The target was a bacterial YdhG-like domain-containing protein.

Target sequence: MKNPDVDAWLRAYDNPMKPVLEATRELILRADARIGETIKWQAPTFEYKGNLASFFPKAKKHASLMFHKGALIPGAFPNLEGDGKEARSFKIASLDDLAQKETELRSIVKAWCDLRDEA

Starting nanobody, numbered sequentially along the chain: QLQLVESGGGLVQPGGSLRLSCEASGFTFSTYEFGWYRQAPGKQRELVAFIFTNDDTIYADSVKGRFTISRDNAKNTVYLQMNSLRPEDTAIYYCAAGADTPTGGEEYWGKGTPVTVSS

The predicted pose of the binder on its target:
């Protein structure tokens, strides 16, 4: 379900990547009905029984999601990048890039929600 | 209740260094994520650096290689080491904390410490 605070944040968001960020938001919310959204860390944040991911909204060449516990999400996800113990990033350069990564991103969201339900 | 007190701001010449401290008084420091944000006059507050509960870190592109976020759990303190400072780093710097819990929890913000980079 869409959160009015995120809608307001997006209306004020002035960045070339806004269309990609908006499309990514829609994709994530539709990937699993369990996912919620809020504003945390001054950015849209997706959550289900914990923080799944937050946008890092300053980049002008990609929409960047930071997955707080990305390494713990079961599955093989080549676009969850990073060398951290748990945190991973997922970068989306364009609407075409989002379309190419759609199945992976939806699988990440579902796997997170399943993981949190079994914990 | 969790309180955040920033210190270490001041006037510094371009190319100089400052170390900001954020002392948290709270029961569960090690279970919190922390961020340093900054706000220049007339601009929106922006994320500078973020540290996760497992000490993974992320940085804004404008500060990568120059700034380092760290934490000392024994002292309940988060640091921002700022090197090679530039006039555009002039801002009020804020410390923020949020719990990494299944329910998301509230964010907490300090009152800020001013940093001025000027010849």
């Amino acid at each position: 379900m869409k959160n009015p605070d995120v809608d307001a944040w997006l209306r004020a968001y002035d960045n070339p990547m806004k269309p990609v960020l908006e499309a990514t938001r829609e994709l994530i919310l539709r990937a699993d009905a369990r996912i919620g959204e809020t504003i945390k860390w001054q950015a849209p944040t997706f959550e289900y029984k914990g923080n799944l991911a937050s946008f890092f909204p300053k980049a002008k060449k990609h929409a960047s999601l930071m997955f707080h516990k990305g390494a713990l999400i079961p599955g093989a996800f080549p676009n969850l990048e990073g060398d951290g113990k748990e945190a991973r990033s997922f970068k989306i350069a364009s609407l075409d890039d989002l379309a190419q990564k759609e199945t992976e991103l939806r699988s990440i969201v579902k796997a997170w929600c399943d993981l949190r339900d079994e914990a | 209740q969790l309180q955040l007190v920033e210190s270490g701001g001041g006037l510094v010449q371009p190319g100089g260094s400052l170390r900001l401290s954020c002392e948290a008084s709270g029961f569960t420091f090690s279970t919190y994520e922390f961020g340093w944000y900054r706000q220049a006059p007339g601009k929106q507050r922006e994320l500078v650096a973020f540290i996760f509960t497992n000490d993974d870190t992320i940085y804004a592109d404008s500060v990568k290689g120059r700034f380092t976020i760290s934490r000392d759990n024994a002292k309940n303190t988060v640091y921002l080491q700022m090197n090679s400072l530039r006039p555009e780093d002039t801002a009020i710097y804020y410390c923020a904390a949020g719990a990494d819990t299944p329910t998301g929890g509230e964010e907490y913000w300090g009152k800020g410490t001013p940093v001025t980079v000027s010849s």

All structures and binding outcomes described here were predicted by computation, and none was measured.

## Mutant 1: A99P

A99P, in the binder's CDR3, was predicted to be harmless. The backbone of A99 had hydrogen-bonded to target K40, whereas proline made no lasting contact, suggesting that this bond mattered little. The starting design remained the parent sequence.

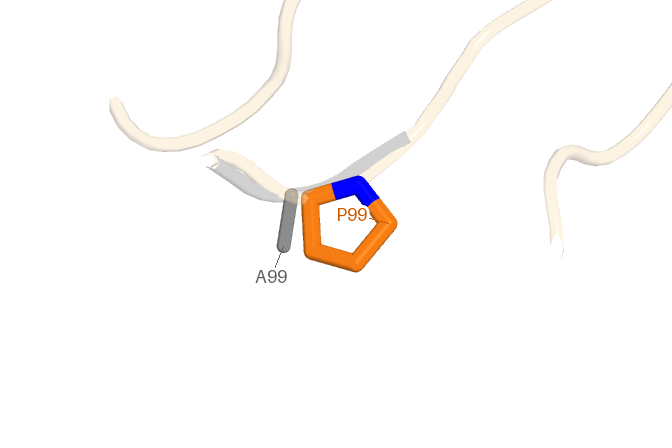
Close-up of A99P, with the old side chain gray and the new one orange; target residues, blue in close-ups, are too distant to appear here. Here and below, any dashes link polar atoms that lie close in one sampled model; only those that persist from model to model count as bonds in the text.

## Mutant 2: N54P

N54P in CDR2 gave a predicted gain and was carried forward. Asparagine had rested against target K85 and hydrogen-bonded to it through its own backbone, while proline lay against target E86. Binder T53 gained a hydrogen bond to target K69, and binder F50 reached target F56. Proline restricts the backbone and may have favored a better-fitting loop shape.

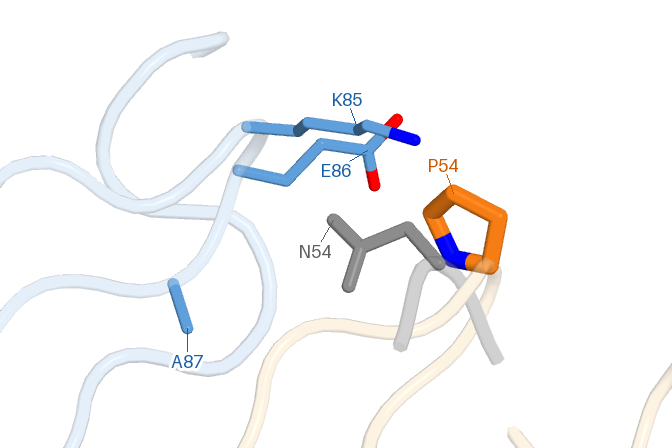
N54P beside target K85, E86 and A87.

## Mutant 3: T53H and G98Y

Combining T53H in CDR2 with G98Y in CDR3 caused a large predicted loss. In the parent sequence, T53 hydrogen-bonded to target K69 and G98 grazed target W41. The mutant could not be placed reliably on the target. A lost bond or crowding by tyrosine could be responsible, but the mutations were not tested separately.

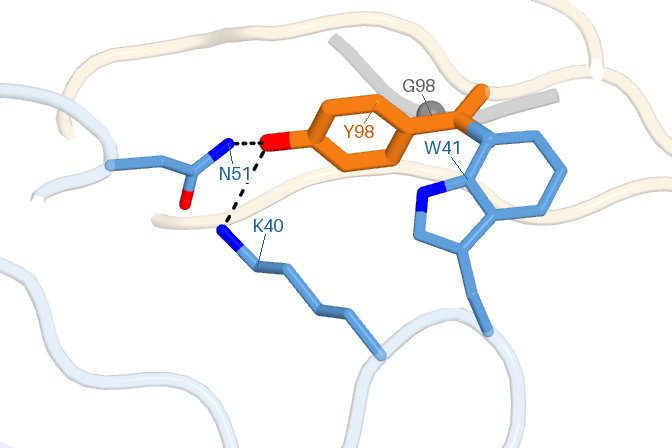
G98Y with target K40, W41 and N51.

## Mutant 4: F50A

Predicted affinity decreased sharply with F50A in CDR2. The phenylalanine had packed against target W41 and F56, and no dependable complex emerged without it. A methyl group probably could not cover these aromatic side chains as the ring had.

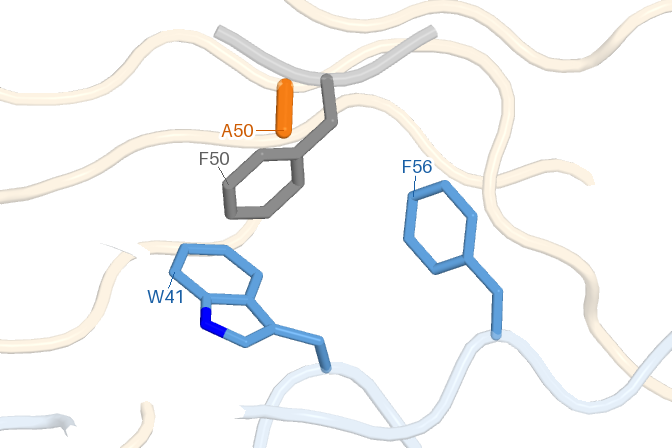
F50A alongside target W41 and F56.

## Mutant 5: E33L and D56E

E33L in CDR1 together with D56E in CDR2 was predicted to be harmful, and the binder sat differently. E33 had touched target W41 and hydrogen-bonded to target H68; leucine, whose side chain cannot form such a bond, met target A87 instead. D56 had bonded to the target backbone at K85, E86 and A87, whereas the longer glutamate hydrogen-bonded to target S64 and S89 and formed a salt bridge with target K91. These new contacts apparently did not compensate, though neither mutation could be blamed alone.

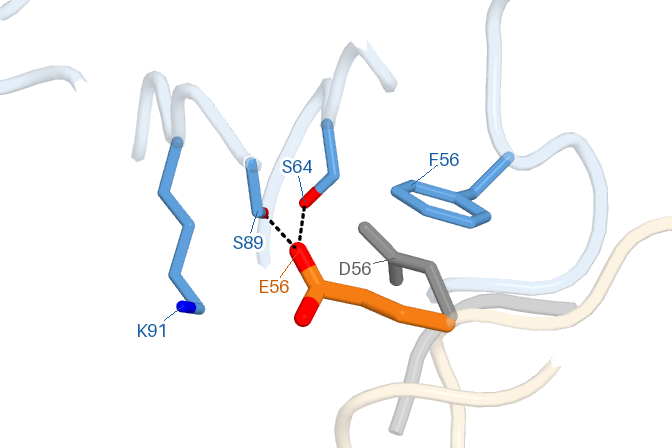
D56E with target F56, S64, S89 and K91, the old binder overlaid on the new pose.

## Mutant 6: A99S

The predicted effect of A99S in CDR3 was neutral, and it was not kept. Alanine and serine both hydrogen-bonded to target N51 through the backbone, so the added hydroxyl seemed to offer little. Neighboring binder D100 lost its bond to the target N51 backbone without evident cost.

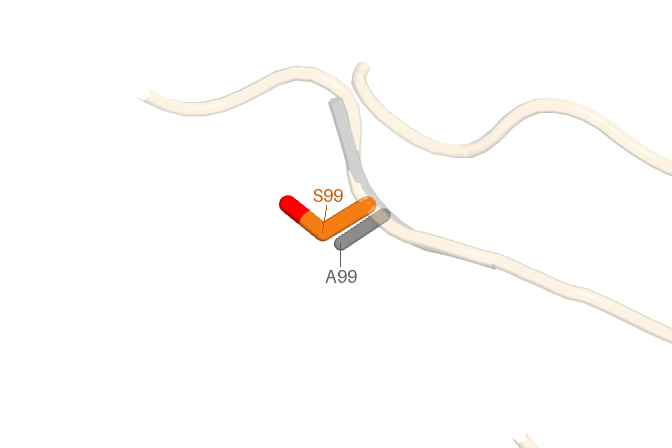
A99S, with no target residue near enough to draw.

## Mutant 7: D100L

D100L in CDR3 was predicted to be very harmful. Aspartate had hydrogen-bonded to the backbone of target N51, and the leucine mutant had no trustworthy placement. Since A99S had shed that bond harmlessly, the likelier problem was a bulkier, uncharged side chain in polar surroundings.

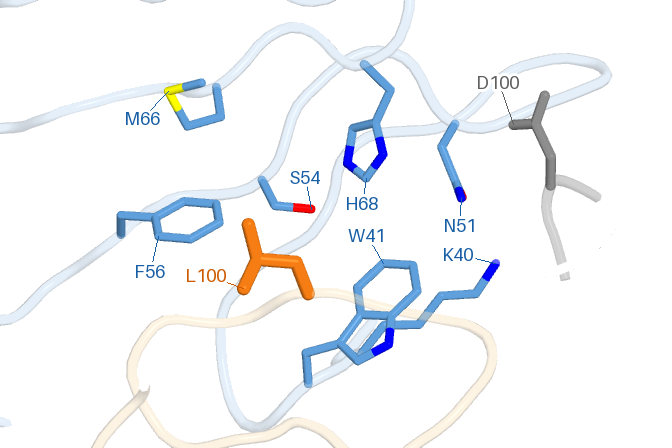
D100L overlaid on the earlier pose, with target K40, W41, N51, F56 and H68 among the residues drawn.

## Mutant 8: D56G

Predicted affinity increased with D56G in CDR2, which joined N54P in the parent sequence. Aspartate had packed and hydrogen-bonded along the target loop from G84 to A87, while glycine held no persistent contact. In the binder framework, however, Y37 gained packing against target Q42, and R45 gained hydrogen bonds to it. Releasing CDR2 may have let the framework settle closer, or spared the cost of stripping water from a carboxylate.

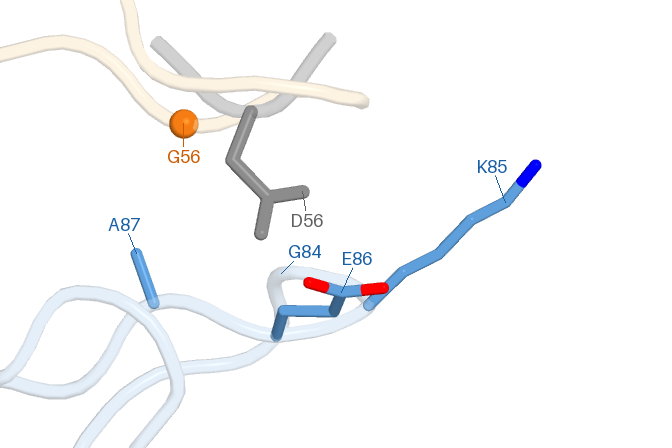
D56G next to target G84, K85, E86 and A87.

## Mutant 9: P54G

P54G in CDR2 had a negative predicted effect. Proline had lain against target K85 and E86, but glycine only brushed E86, and binder I58 lost contact with target P57. Although binder T53 gained a hydrogen bond to target E86, reduced packing or a looser loop may have outweighed it in this background.

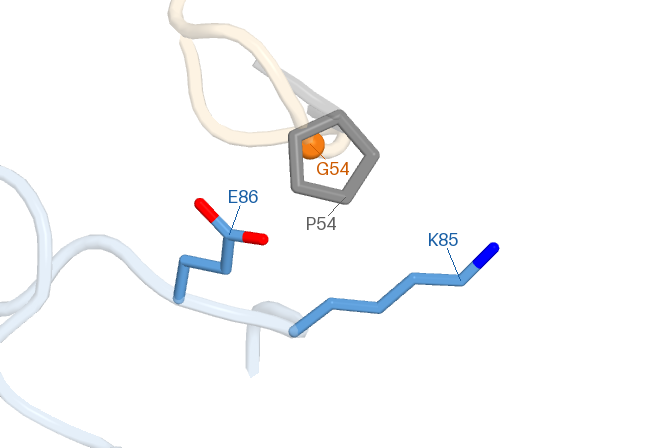
P54G beside target K85 and E86.

## Mutant 10: G56D and A99P

G56D in CDR2 plus A99P in CDR3 left predicted affinity about the same, so the parent sequence stood. The restored aspartate recovered its bonds to the target backbone at K85, E86 and A87, while binder F50 and F52 lost their packing against target F56. Binder position 99 only skimmed target N51 with either side chain. The gains and losses may have cancelled.

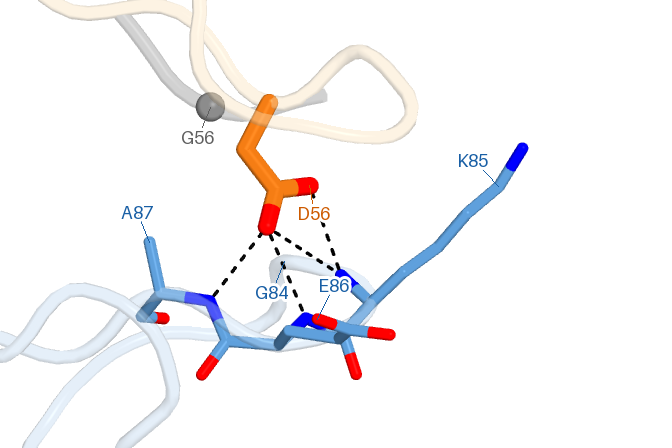
G56D with target G84, K85, E86 and A87.

## Mutant 11: A99P and E107D

The CDR3 pair A99P and E107D produced a large predicted loss. Binder position 107 kept its hydrogen bond to the target W41 backbone, and the P99 backbone gained bonds to target K40 and N51. However, binder Y37 and I58 lost packing against target Q42 and P57, respectively. The shorter aspartate may have pulled the binder out of position to keep its bond. Earlier tolerance of A99P made E107D the likelier cause, although it was not isolated.

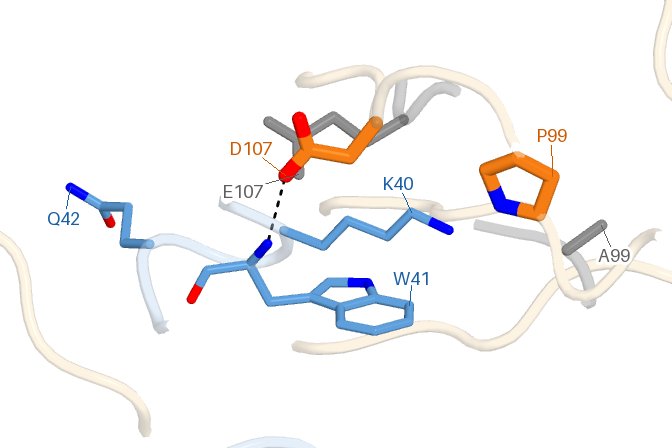
E107D and A99P with target K40, W41 and Q42.

## Mutant 12: P54G and A99P

P54G in CDR2 combined with A99P in CDR3 was predicted to be helpful, and both entered the parent sequence. G54 gave up proline's packing against target K85 and E86, and P99, like alanine, only grazed target N51. Binder T53 gained hydrogen bonds to target K69 and E86, and binder E107 packed against target K40.

P54G alone had been a predicted loss on the same parent sequence, so its effect depended on position 99. A stiffer CDR3 may have complemented a freer CDR2, but the mutated residues' own contacts did not explain the gain.

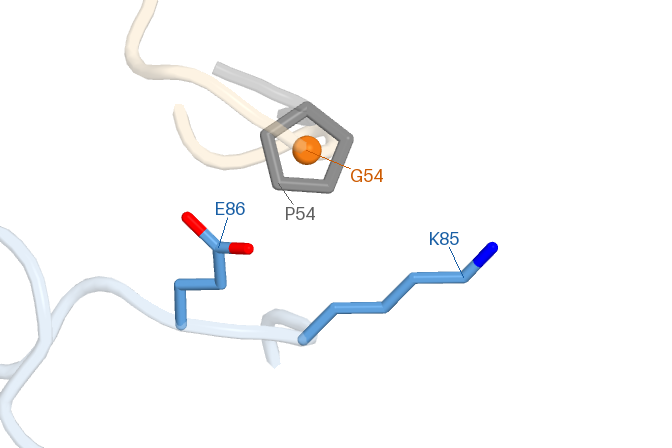
P54G near target K85 and E86.

## Mutant 13: T101R

T101R in CDR3 had a strongly negative predicted effect. Threonine had lightly touched target K49, G50 and R116, while arginine brushed only G50. Adjacent binder P102 lost its backbone hydrogen bond with target G50. A long, positive side chain near lysine and arginine may have been repelled, displacing the loop.

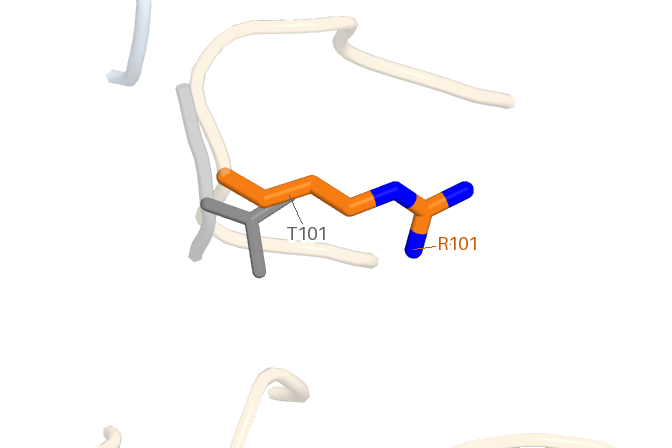
T101R, with no target residue within drawing distance.

## Mutant 14: A97F and G105M

Predicted affinity decreased steeply with A97F and G105M, both in CDR3. A97 had just reached target W41, and G105 target K40. No reliable binding arrangement was found for the mutant. Either larger side chain could have crowded the site or distorted the loop, since light contact need not mean spare room.

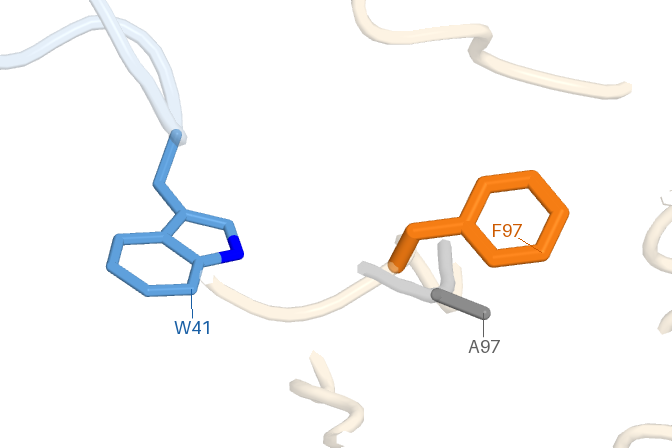
A97F beside target W41.

## Mutant 15: E33R and E107D

E33R in CDR1 with E107D in CDR3 was predicted to be severely harmful. E33 had hydrogen-bonded to target H68, and E107 had engaged target K40 and W41. The new complex was too uncertain to interpret. Charge reversal near target H68 and K69 was a plausible cause, as was the shorter reach of D107.

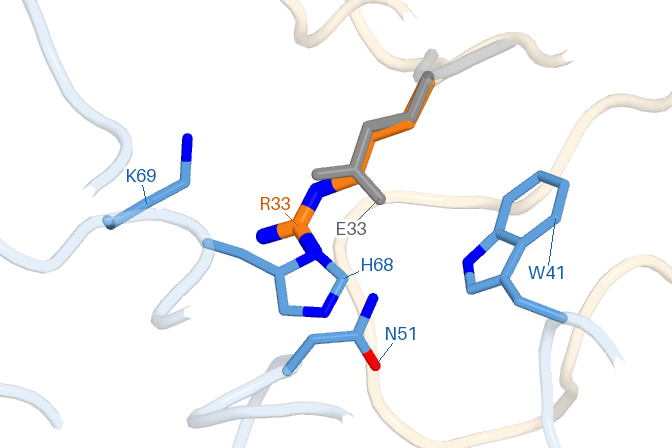
E33R overlaid on the earlier pose, with target W41, N51, H68 and K69.

## Mutant 16: I58Y and P102V

I58Y in CDR2 and P102V in CDR3 together gave a predicted loss. Tyrosine preserved isoleucine's packing against target F56 and M66, and binder F50 and F52 regained contact with F56. Valine, however, lost proline's backbone hydrogen bond with target G50 and only skimmed target K40, E47 and G50. This suggested a less well anchored CDR3, though neither mutation was tested alone.

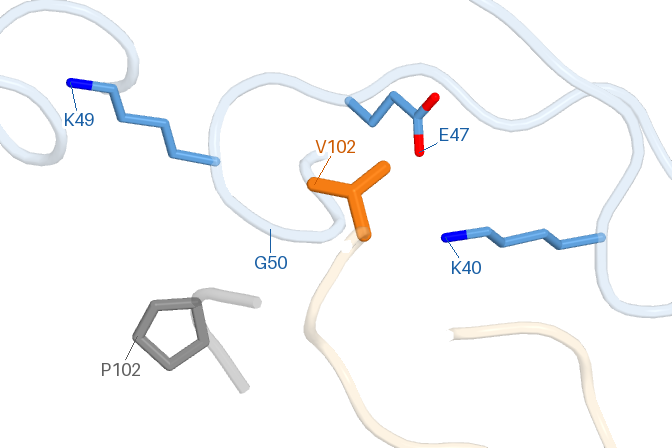
P102V with target K40, E47, K49 and G50, the old binder overlaid on the new pose.

## Overall best and target preferences

Mutant 12 ranked highest, with predicted binding far better than the start. It differed from the starting nanobody by N54G, D56G and A99P.

Final sequence: QLQLVESGGGLVQPGGSLRLSCEASGFTFSTYEFGWYRQAPGKQRELVAFIFTGDGTIYADSVKGRFTISRDNAKNTVYLQMNSLRPEDTAIYYCAAGPDTPTGGEEYWGKGTPVTVSS

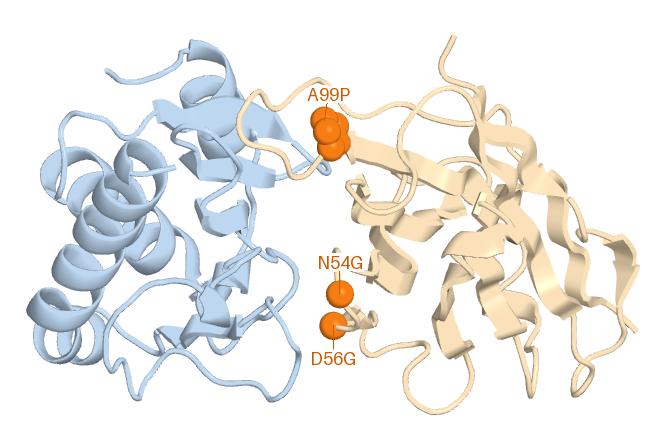
The final complex, with the target pale blue, the binder pale orange and side chains that differ from the start as orange spheres.

The final interface was modelled with confidence. The predictions favored aromatic and aliphatic cover for the target's hydrophobic residues: binder F50 and A96 on target W41, binder L47 and I58 on target F56, and binder F52 and I58 on target M66. Of these, only F50 was tested alone.

Around this core, they favored polar groups with suitable reach. Binder Y37 and E107 bonded to the target W41 backbone, binder R45 to target Q42, binder E33 to target H68, and binder T53 to target K69 and E86. In CDR3, acidic D100 paired with target K69, and the P102 backbone held target G50. Glycine was favored at binder position 56, but outperformed proline at 54 only alongside P99.

The predictions argued against shrinking binder F50, placing leucine at 100 or placing arginine at 101. With less certainty, because the mutations came in pairs, they also disfavored replacing binder E33, T53 or P102, shortening E107, and adding bulk at 97, 98 or 105.